# An antibody Fv series against small, acid-soluble spore protein I

Target, small, acid-soluble spore protein I from Thermoanaerobacterium: MDIRRIVLDNLKNRSKDEIKGFIQDAVDTKEENAIPGLGIIFEAAWEKMNDAEKNNMMDYVMRGIS

Starting Fv: VH: QVQLVQSGAEVKKPGASVKVSCKAFGKNFSVFNMHWVRQAPGQGLEWVGWINLENGETNYAQKFQGRVTMTRDTSISTAYMELSRLRSDDTAVYYCARELLFLPTPGIWGQGTMVTVSS VL: DIQMTQSPSSVSASVGDRVTIACRASESIYDYLNWYQQRPGKAPQLLIYAADILYSGVPSRFSGSGSGTDFTLTINSLQPEDFATYYCQQDYGNPWTFGGGTKLEIK

In silico complex, binder last:
């Protein structure tokens, strides 16, 4: 299944504000169809982070799920 | 859920122009691409183009280059498609369709606007 | 342009039947393939995106398969509301293109 490619292809030409808006709309509407897209962009960001950035991101993750 | 509501049916003469509106009810109008698709009576679906609702960038099918103009007004969450120099073979139902979140897929469709071009 | 060819153009079937509709792209579109249902006088409704992913609210009797150039929509155990026209559509390359449609009629 190549949904990762489809999502990333669609997003690479979008502005930072558009992608932030996609994230915000997914949060506001709770649409289940948005869950894979959220996971895919988190994965893409995570793969580009160094250890310090990953640790910092985990602070936000832990606060969100607490 | 977002809902797209289109303007009412139009009857036009050859050579005229028509402007169809598509109003979005929901949040975050401007972050999406909006597609326009038409369907002549008894025929299949034909892609007209898309507009990026944030920056106004457009991409039109070659067949419509020079005759179609897509615009939007973000203050009222409305997209527009204008088709000029109408011909009888432009008679069709015109749909707007918004992409899904994160995906290019035209997933949320307006009810359609019938445009009839007759002398 | 990427040509999308559907077959058959029409099919007659009975409630409870299994129906398979084929869609072929003129070049590889990977998994960039969507399926739509259109009832007479209504807008198209998304059934499947990314070749095999069911859109929210679509019954599980619908399924999609394929990748590259050859794709299939399958409807298991047809219901009365499934008699409609079905379209495939690619969103891999501009212009976006649709198949010619498959009309599913009651036998």

The site was largely helical, with a hydrophobic patch (V7, L11, F22, A34, G37, L38, I41) and a set of polar residues including N10, R14, E18 and D25. CDR-H3 covered the patch, CDR-H1 and CDR-H2 lay along the stretch from D17 to D25, and the light chain met the target's N-terminal segment and N33.

Binder residues carry the prefix H: or L:, and target residues have none. Numbering is sequential along each chain. All structures and effects on binding were computed rather than measured, and however plausible they remain predictions. Each step was made on the current lead, initially the starting Fv.

## CDR-H3 and the light-chain contacts

Step 1 combined H:E99R + H:P104T + L:Y49F. H:E99 had formed a salt bridge with R14, H:P104 had rested on I6 and N10, and the framework residue L:Y49 had grazed I3 and N33. Once these changes were in the sequence, predicted affinity was far lower. No reliable bound arrangement emerged. An arginine facing R14 would turn attraction into repulsion, a plausible cause, although the other changes may have contributed.

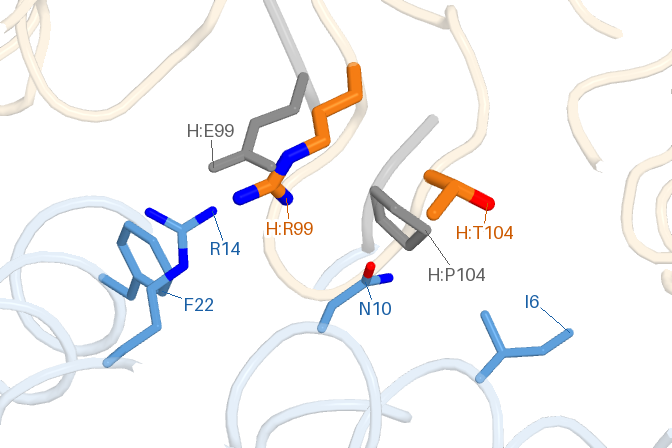
H:E99R and H:P104T near I6, N10, R14 and F22, with old side chains in gray, new ones in orange and target residues in blue. These views use one predicted model apiece and draw its polar contacts as dashes; the text counts only contacts that most of the models share.

Step 2 introduced H:L103I + L:Y49S + L:Y55L. H:L103 had lain against V7 and L:Y55 against N33, while L:Y49 had only brushed I3 and N33. Checked in silico, the combination looked like a downgrade from the current lead. The variant could not be placed on the target with confidence, so its contacts could not show whether the altered branching in CDR-H3 or the missing tyrosines mattered more.

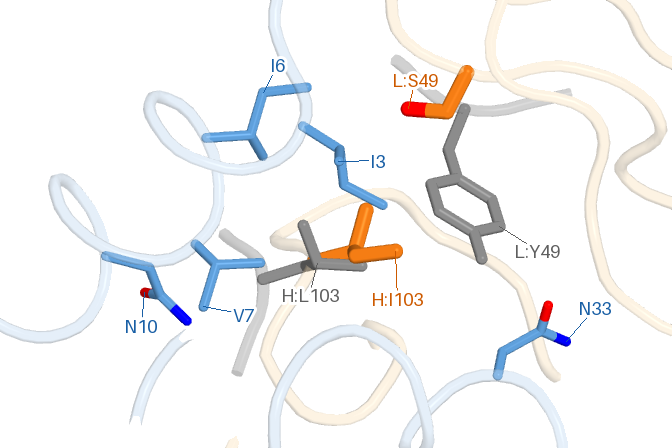
H:L103I and L:Y49S with target residues I3, I6, V7, N10 and N33.

Step 3 made the single change H:F102Q. The phenylalanine had nestled among V7, L11, F22, A34, G37, L38 and I41, with its backbone hydrogen-bonded to N10. With glutamine, computed binding came out far weaker than for the current lead. The complex was poorly defined, probably because a polar amide is costly to bury among hydrophobic side chains.

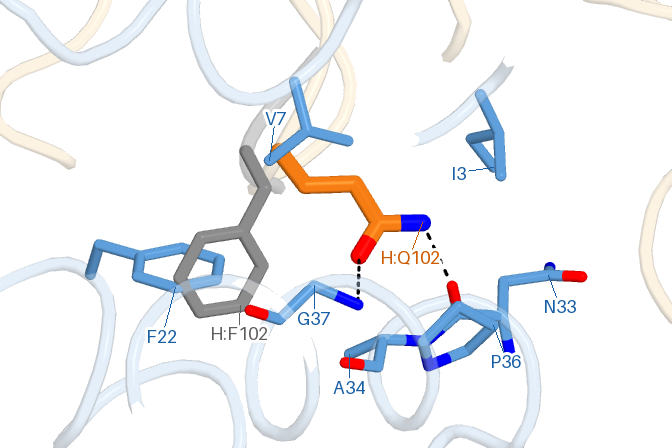
H:F102Q with target residues including V7, F22, A34 and G37.

Step 4 tested L:Y55L alone, at the CDR-L2 tyrosine that leaned on N33. Set against the current lead, the variant was indistinguishable in predicted binding and was not kept. Leucine also lay against N33, suggesting that this contact needed neither the ring nor the hydroxyl. This change was therefore unlikely to explain step 2 by itself.

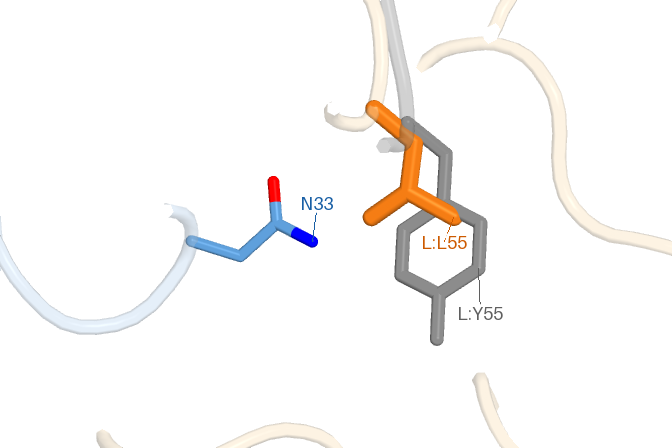
L:Y55L beside target residue N33.

Step 5, H:F102S, returned to the phenylalanine in the hydrophobic patch. The serine variant was expected to bind less avidly than the current lead. No dependable binding geometry was obtained, but a small polar side chain would presumably leave the patch unfilled. The penalty was milder than with glutamine, so lost volume alone did not account for both results.

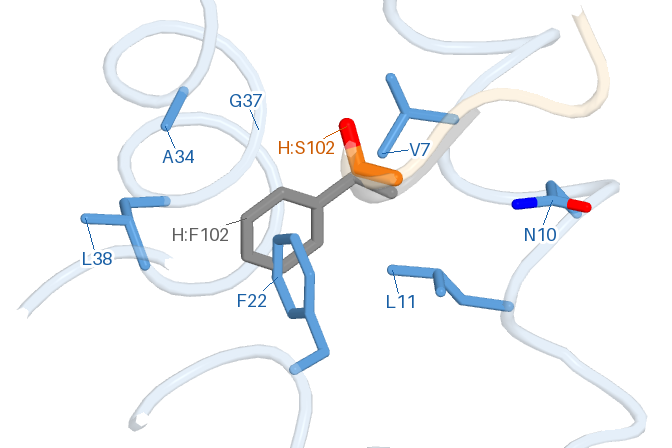
H:F102S with target residues including V7, L11, F22 and L38.

Step 6 combined L:D31L + L:A50W + L:S56T. L:D31 had sat against D2 and hydrogen-bonded to its backbone, whereas L:A50 and L:S56 had made only glancing contact with I6 and N33, respectively. With these changes in place, the modelled binder underperformed the current lead by a wide margin. Its position on the target was uncertain. Leucine cannot make the aspartate's hydrogen bond, and tryptophan may have crowded I6, but neither effect was isolated.

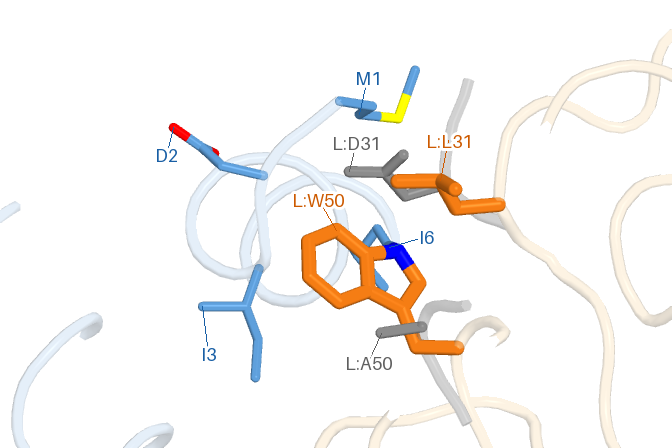
L:D31L and L:A50W with target residues M1, D2, I3 and I6.

Step 7 made L:L54Q, at a CDR-L2 residue with no persistent target contact. Once glutamine was in the sequence, predicted affinity was essentially unchanged, and the current lead was retained. The new side chain also stayed clear of the target, which probably explains the tolerance.

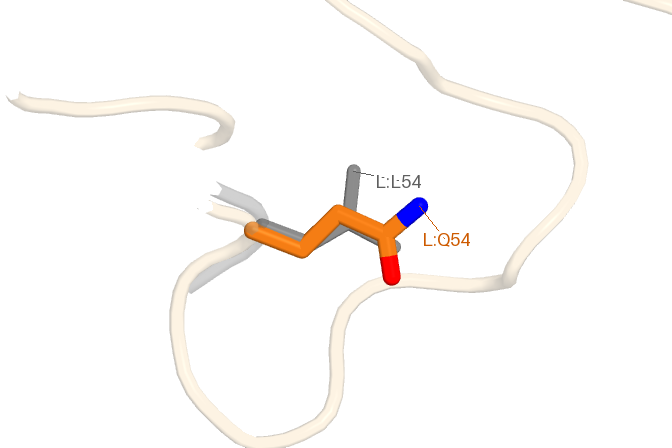
L:L54Q, with no target residue near enough to be drawn.

## The heavy-chain loops around R14, E18 and F22

Step 8 introduced H:N52T in CDR-H2, where the asparagine had hydrogen-bonded to E18. Examined in silico, the change looked neutral and was not carried forward. Threonine only skimmed E18, suggesting that the original hydrogen bond contributed little net binding.

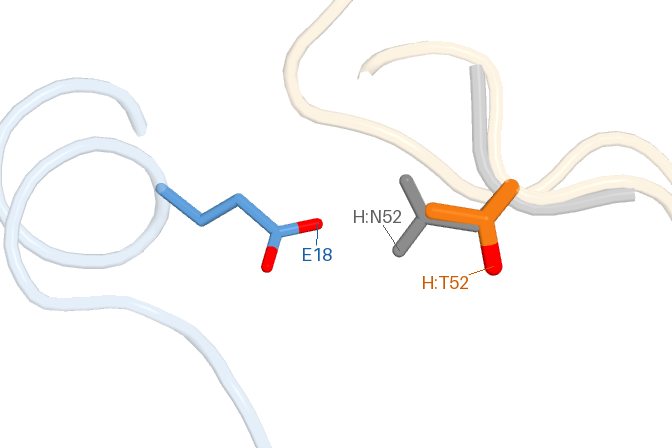
H:N52T beside target residue E18.

Step 9 combined H:N28Y + H:F102M + L:D31F. H:N28 had touched and hydrogen-bonded to D25, H:F102 had occupied the hydrophobic patch, and L:D31 had bonded to the D2 backbone. With these changes, predicted binding came out far weaker than for the current lead. The new contacts could not be assigned reliably. Disturbing the patch together with polar contacts on both chains may have left too little to hold the Fv in position.

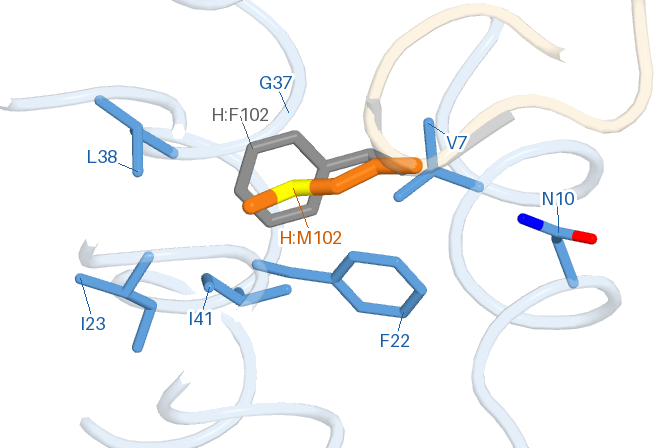
H:F102M with target residues including V7, F22, I23, L38 and I41.

Step 10 made H:N33W, at a CDR-H1 asparagine that had scarcely reached R14. Compared with the current lead, the variant showed about the same computed binding and was set aside. Tryptophan lay against R14 and H:F32 gained contact with D25, but H:F102 lost contact with A34. These gains and losses may have cancelled.

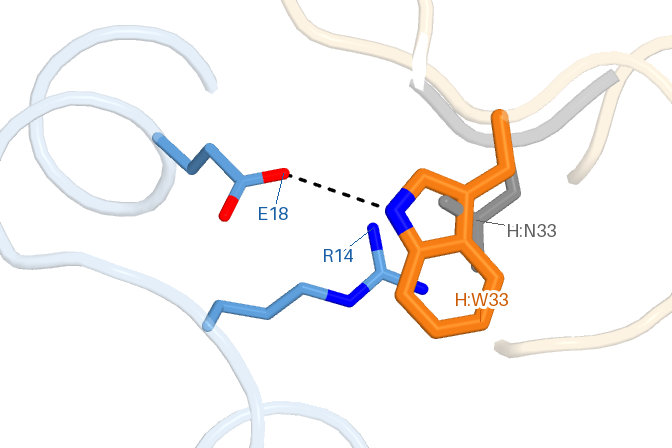
H:N33W with target residues R14 and E18.

Step 11, H:E99G, changed the glutamate paired with R14. The glycine variant was expected to bind less avidly than the current lead. It gave no well-defined complex. Together with step 1, this suggested that an acidic partner for R14 mattered, although glycine may also have loosened CDR-H3.

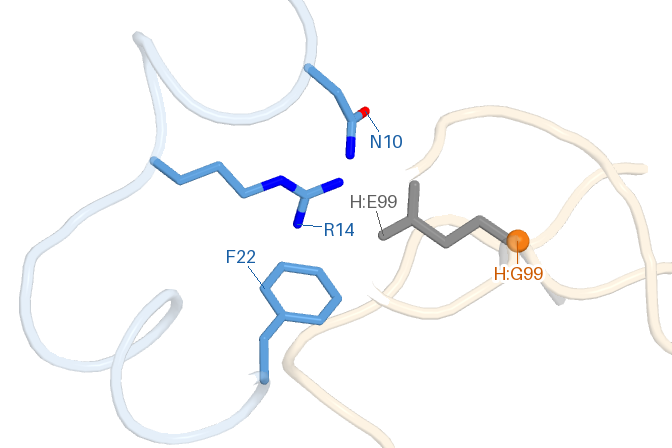
H:E99G with target residues N10, R14 and F22.

Step 12 introduced H:L101V, where leucine had contacted F22, D25, A26 and A34. With valine in place, the binder was predicted to outperform the current lead, and replaced it. Valine kept F22 and A34 but no longer reached D25 or A26, while H:F32 came to rest on D25. The shorter side chain may have allowed CDR-H1 to settle closer to the helix.

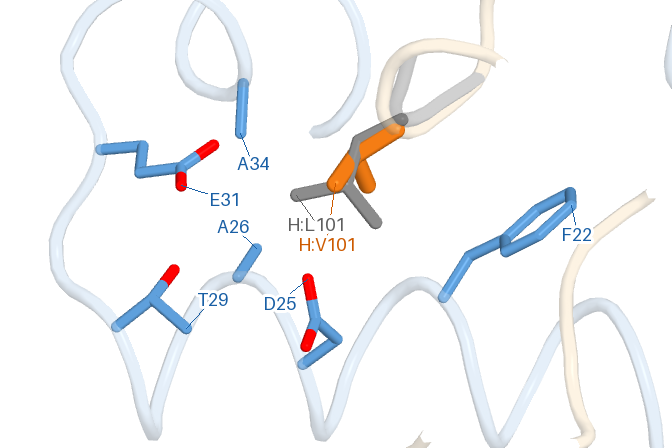
H:L101V with target residues including F22, D25, A26 and A34.

Step 13 combined H:N33I + H:E54L + H:V101G. H:N33 had grazed R14, H:E54 had lain against E18 with its charge close to both D17 and E18, and H:V101 had touched F22 and A34. Once these changes were in the sequence, predicted affinity was higher, and all three were carried forward.

H:I33 now pressed against R14, H:L54 kept the contact with E18, and the H:G101 backbone hydrogen-bonded to N10. H:L103 additionally reached I6. Relief of repulsion between acids was a plausible contributor, as was a closer fit of CDR-H3, but no single change could be credited.

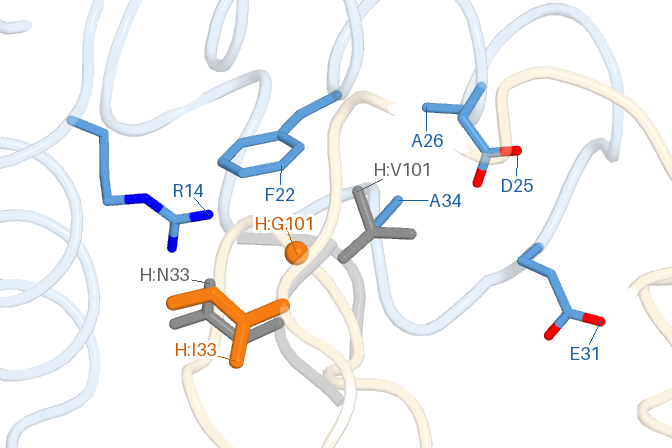
H:V101G and H:N33I with target residues including R14, F22, D25 and A34.

Step 14 made H:N52R, again replacing the asparagine hydrogen-bonded to E18. Checked in silico, it looked like an upgrade and became the current lead. Arginine formed a salt bridge with E18 and a hydrogen bond to the N13 backbone, while H:V31 gained contact with E18 and a backbone hydrogen bond to R14. These interactions apparently outweighed the nearby like charge of R14. Threonine, tried on an earlier lead, had offered neither this reach nor this charge.

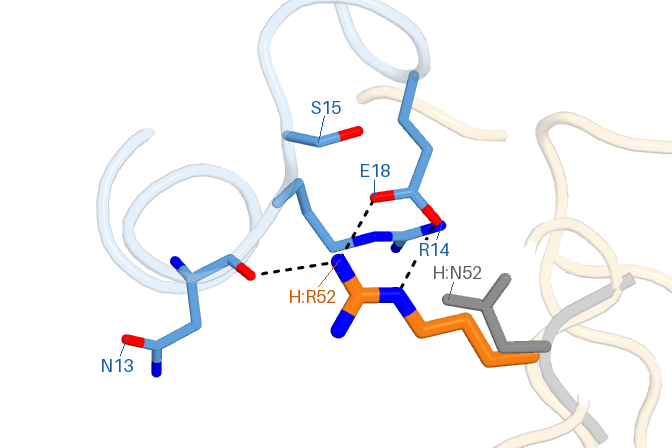
H:N52R with target residues N13, R14, S15 and E18.

## The hydrophobic patch and its rim

Step 15 combined H:F102M + H:P104S + L:Y30Q. In the current lead, H:F102 touched L11, F22, I23, A34, G37, L38 and I41, H:P104 rested on I6 and N10, and L:Y30 lay along R5. With these changes, computed binding came out weaker.

Methionine kept the backbone bond to N10 but lost I23, A34 and L38. Serine gave up I6 and only brushed N10, glutamine hydrogen-bonded to R5, and H:V31 lost contact with E18. Poorer nonpolar packing was a likely cause, though it could not be apportioned among the changes.

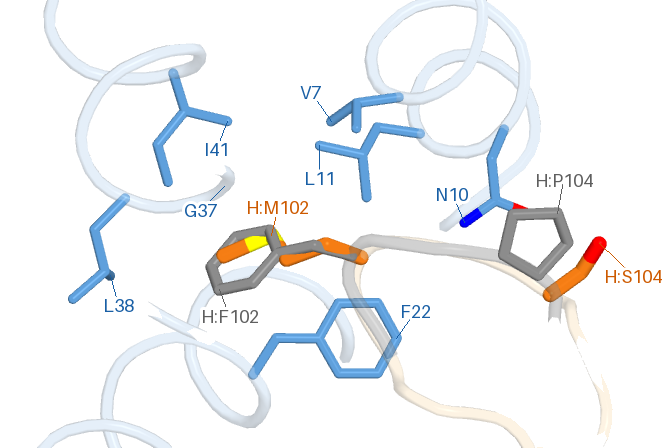
H:F102M and H:P104S with target residues including N10, L11, F22, L38 and I41.

Step 16 introduced L:I53Y, where isoleucine had contacted M1 and I3. Set against the current lead, the variant was indistinguishable in predicted binding and was not adopted. Tyrosine retained I3 but not M1, and H:L103 gained contact with I3, apparently an even exchange.

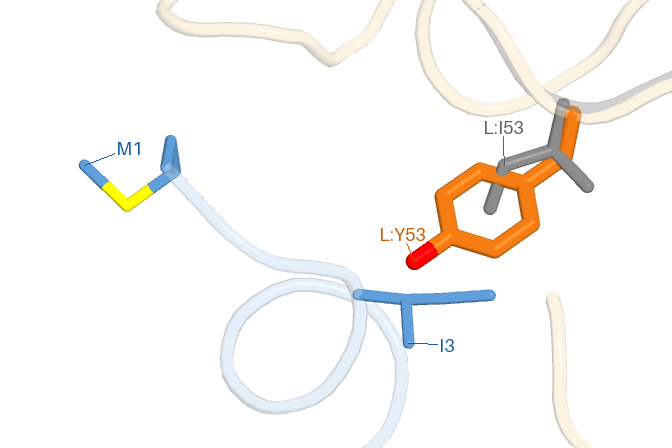
L:I53Y with target residues M1 and I3.

Step 17 made H:R98L, at a CDR-H3 arginine that had only marginal contact with D25. The variant was expected to bind less avidly than the current lead. Leucine made no lasting target contact, and the neighbouring CDR-H1 changed partners. H:N28 lost its packing against D25 and its hydrogen bonds to D25 and D28, while H:K27 moved against D25 and formed a salt bridge. The arginine may therefore have acted indirectly, by helping to position CDR-H1.

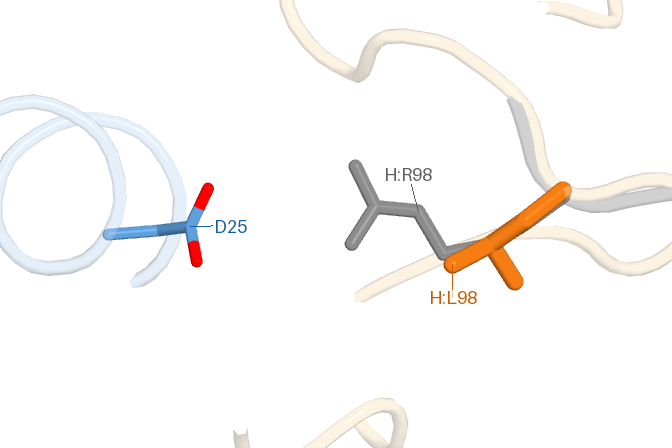
H:R98L beside target residue D25.

Step 18 combined H:I33N + H:G101L + L:Y32D. H:I33 had lain against R14, the H:G101 backbone had bonded to N10, and L:Y32 had touched I6 and hydrogen-bonded to D9. With these changes in place, the modelled binder underperformed the current lead.

Asparagine scarcely met R14, and leucine regained F22, D25, A26 and A34 but lacked the bond to N10. Aspartate kept I6 and exchanged the D9 bond for a salt bridge with R5. Elsewhere, L:D31 gained M1 and H:R52 was no longer close to R14, but H:V31 lost its bond to R14 and H:L103 lost I6. Reversing part of step 13 plausibly cost binding, although L:Y32D may have shared responsibility.

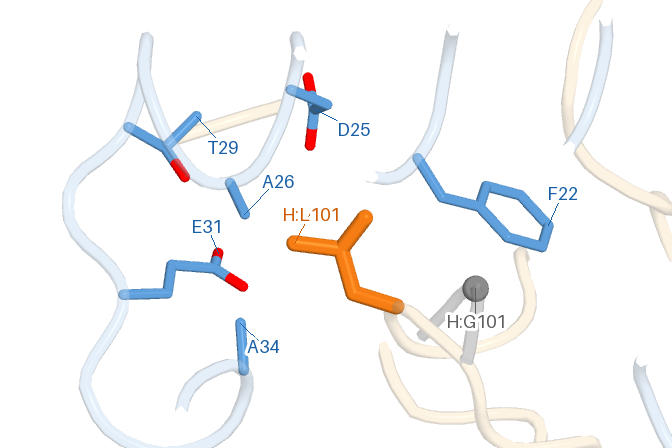
H:G101L with target residues including F22, D25, A26 and A34.

## The interface as a whole

The best design of the series was that of step 14, which differed from the start by H:N33I + H:N52R + H:E54L + H:L101G. It ranked far above the start in predicted binding, and its interface was modelled with confidence.

Final Fv: VH: QVQLVQSGAEVKKPGASVKVSCKAFGKNFSVFIMHWVRQAPGQGLEWVGWIRLLNGETNYAQKFQGRVTMTRDTSISTAYMELSRLRSDDTAVYYCARELGFLPTPGIWGQGTMVTVSS VL: DIQMTQSPSSVSASVGDRVTIACRASESIYDYLNWYQQRPGKAPQLLIYAADILYSGVPSRFSGSGSGTDFTLTINSLQPEDFATYYCQQDYGNPWTFGGGTKLEIK

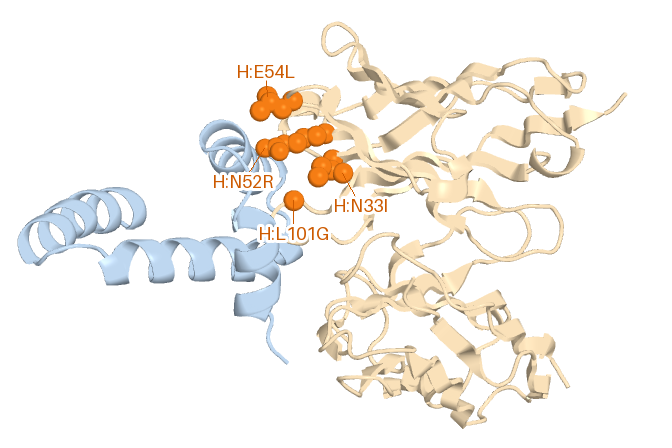
The final complex, with the target in pale blue, the binder in pale orange and side chains that differ from the start as orange spheres.

The predictions favored an interface carried by CDR-H3, with phenylalanine at H:102 filling the hydrophobic patch and glutamate at H:99 pairing with R14. They preferred a residue smaller than leucine at H:101, and arginine over leucine at H:98 despite its slight direct contact. Near E18 they favored a long, positive side chain at H:52. Hydrophobic residues at H:33 and H:54 accompanied it, although these helped only as part of a combined change. L:53, L:54 and L:55 each tolerated the replacement tried, without gain.

The predictions argued against polar residues at H:102 and against removing the acid at H:99. Less directly, through combined changes, they also discouraged placing an acid beside D17 and E18, replacing H:P104, or putting a hydrophobic residue where L:D31 met the D2 backbone.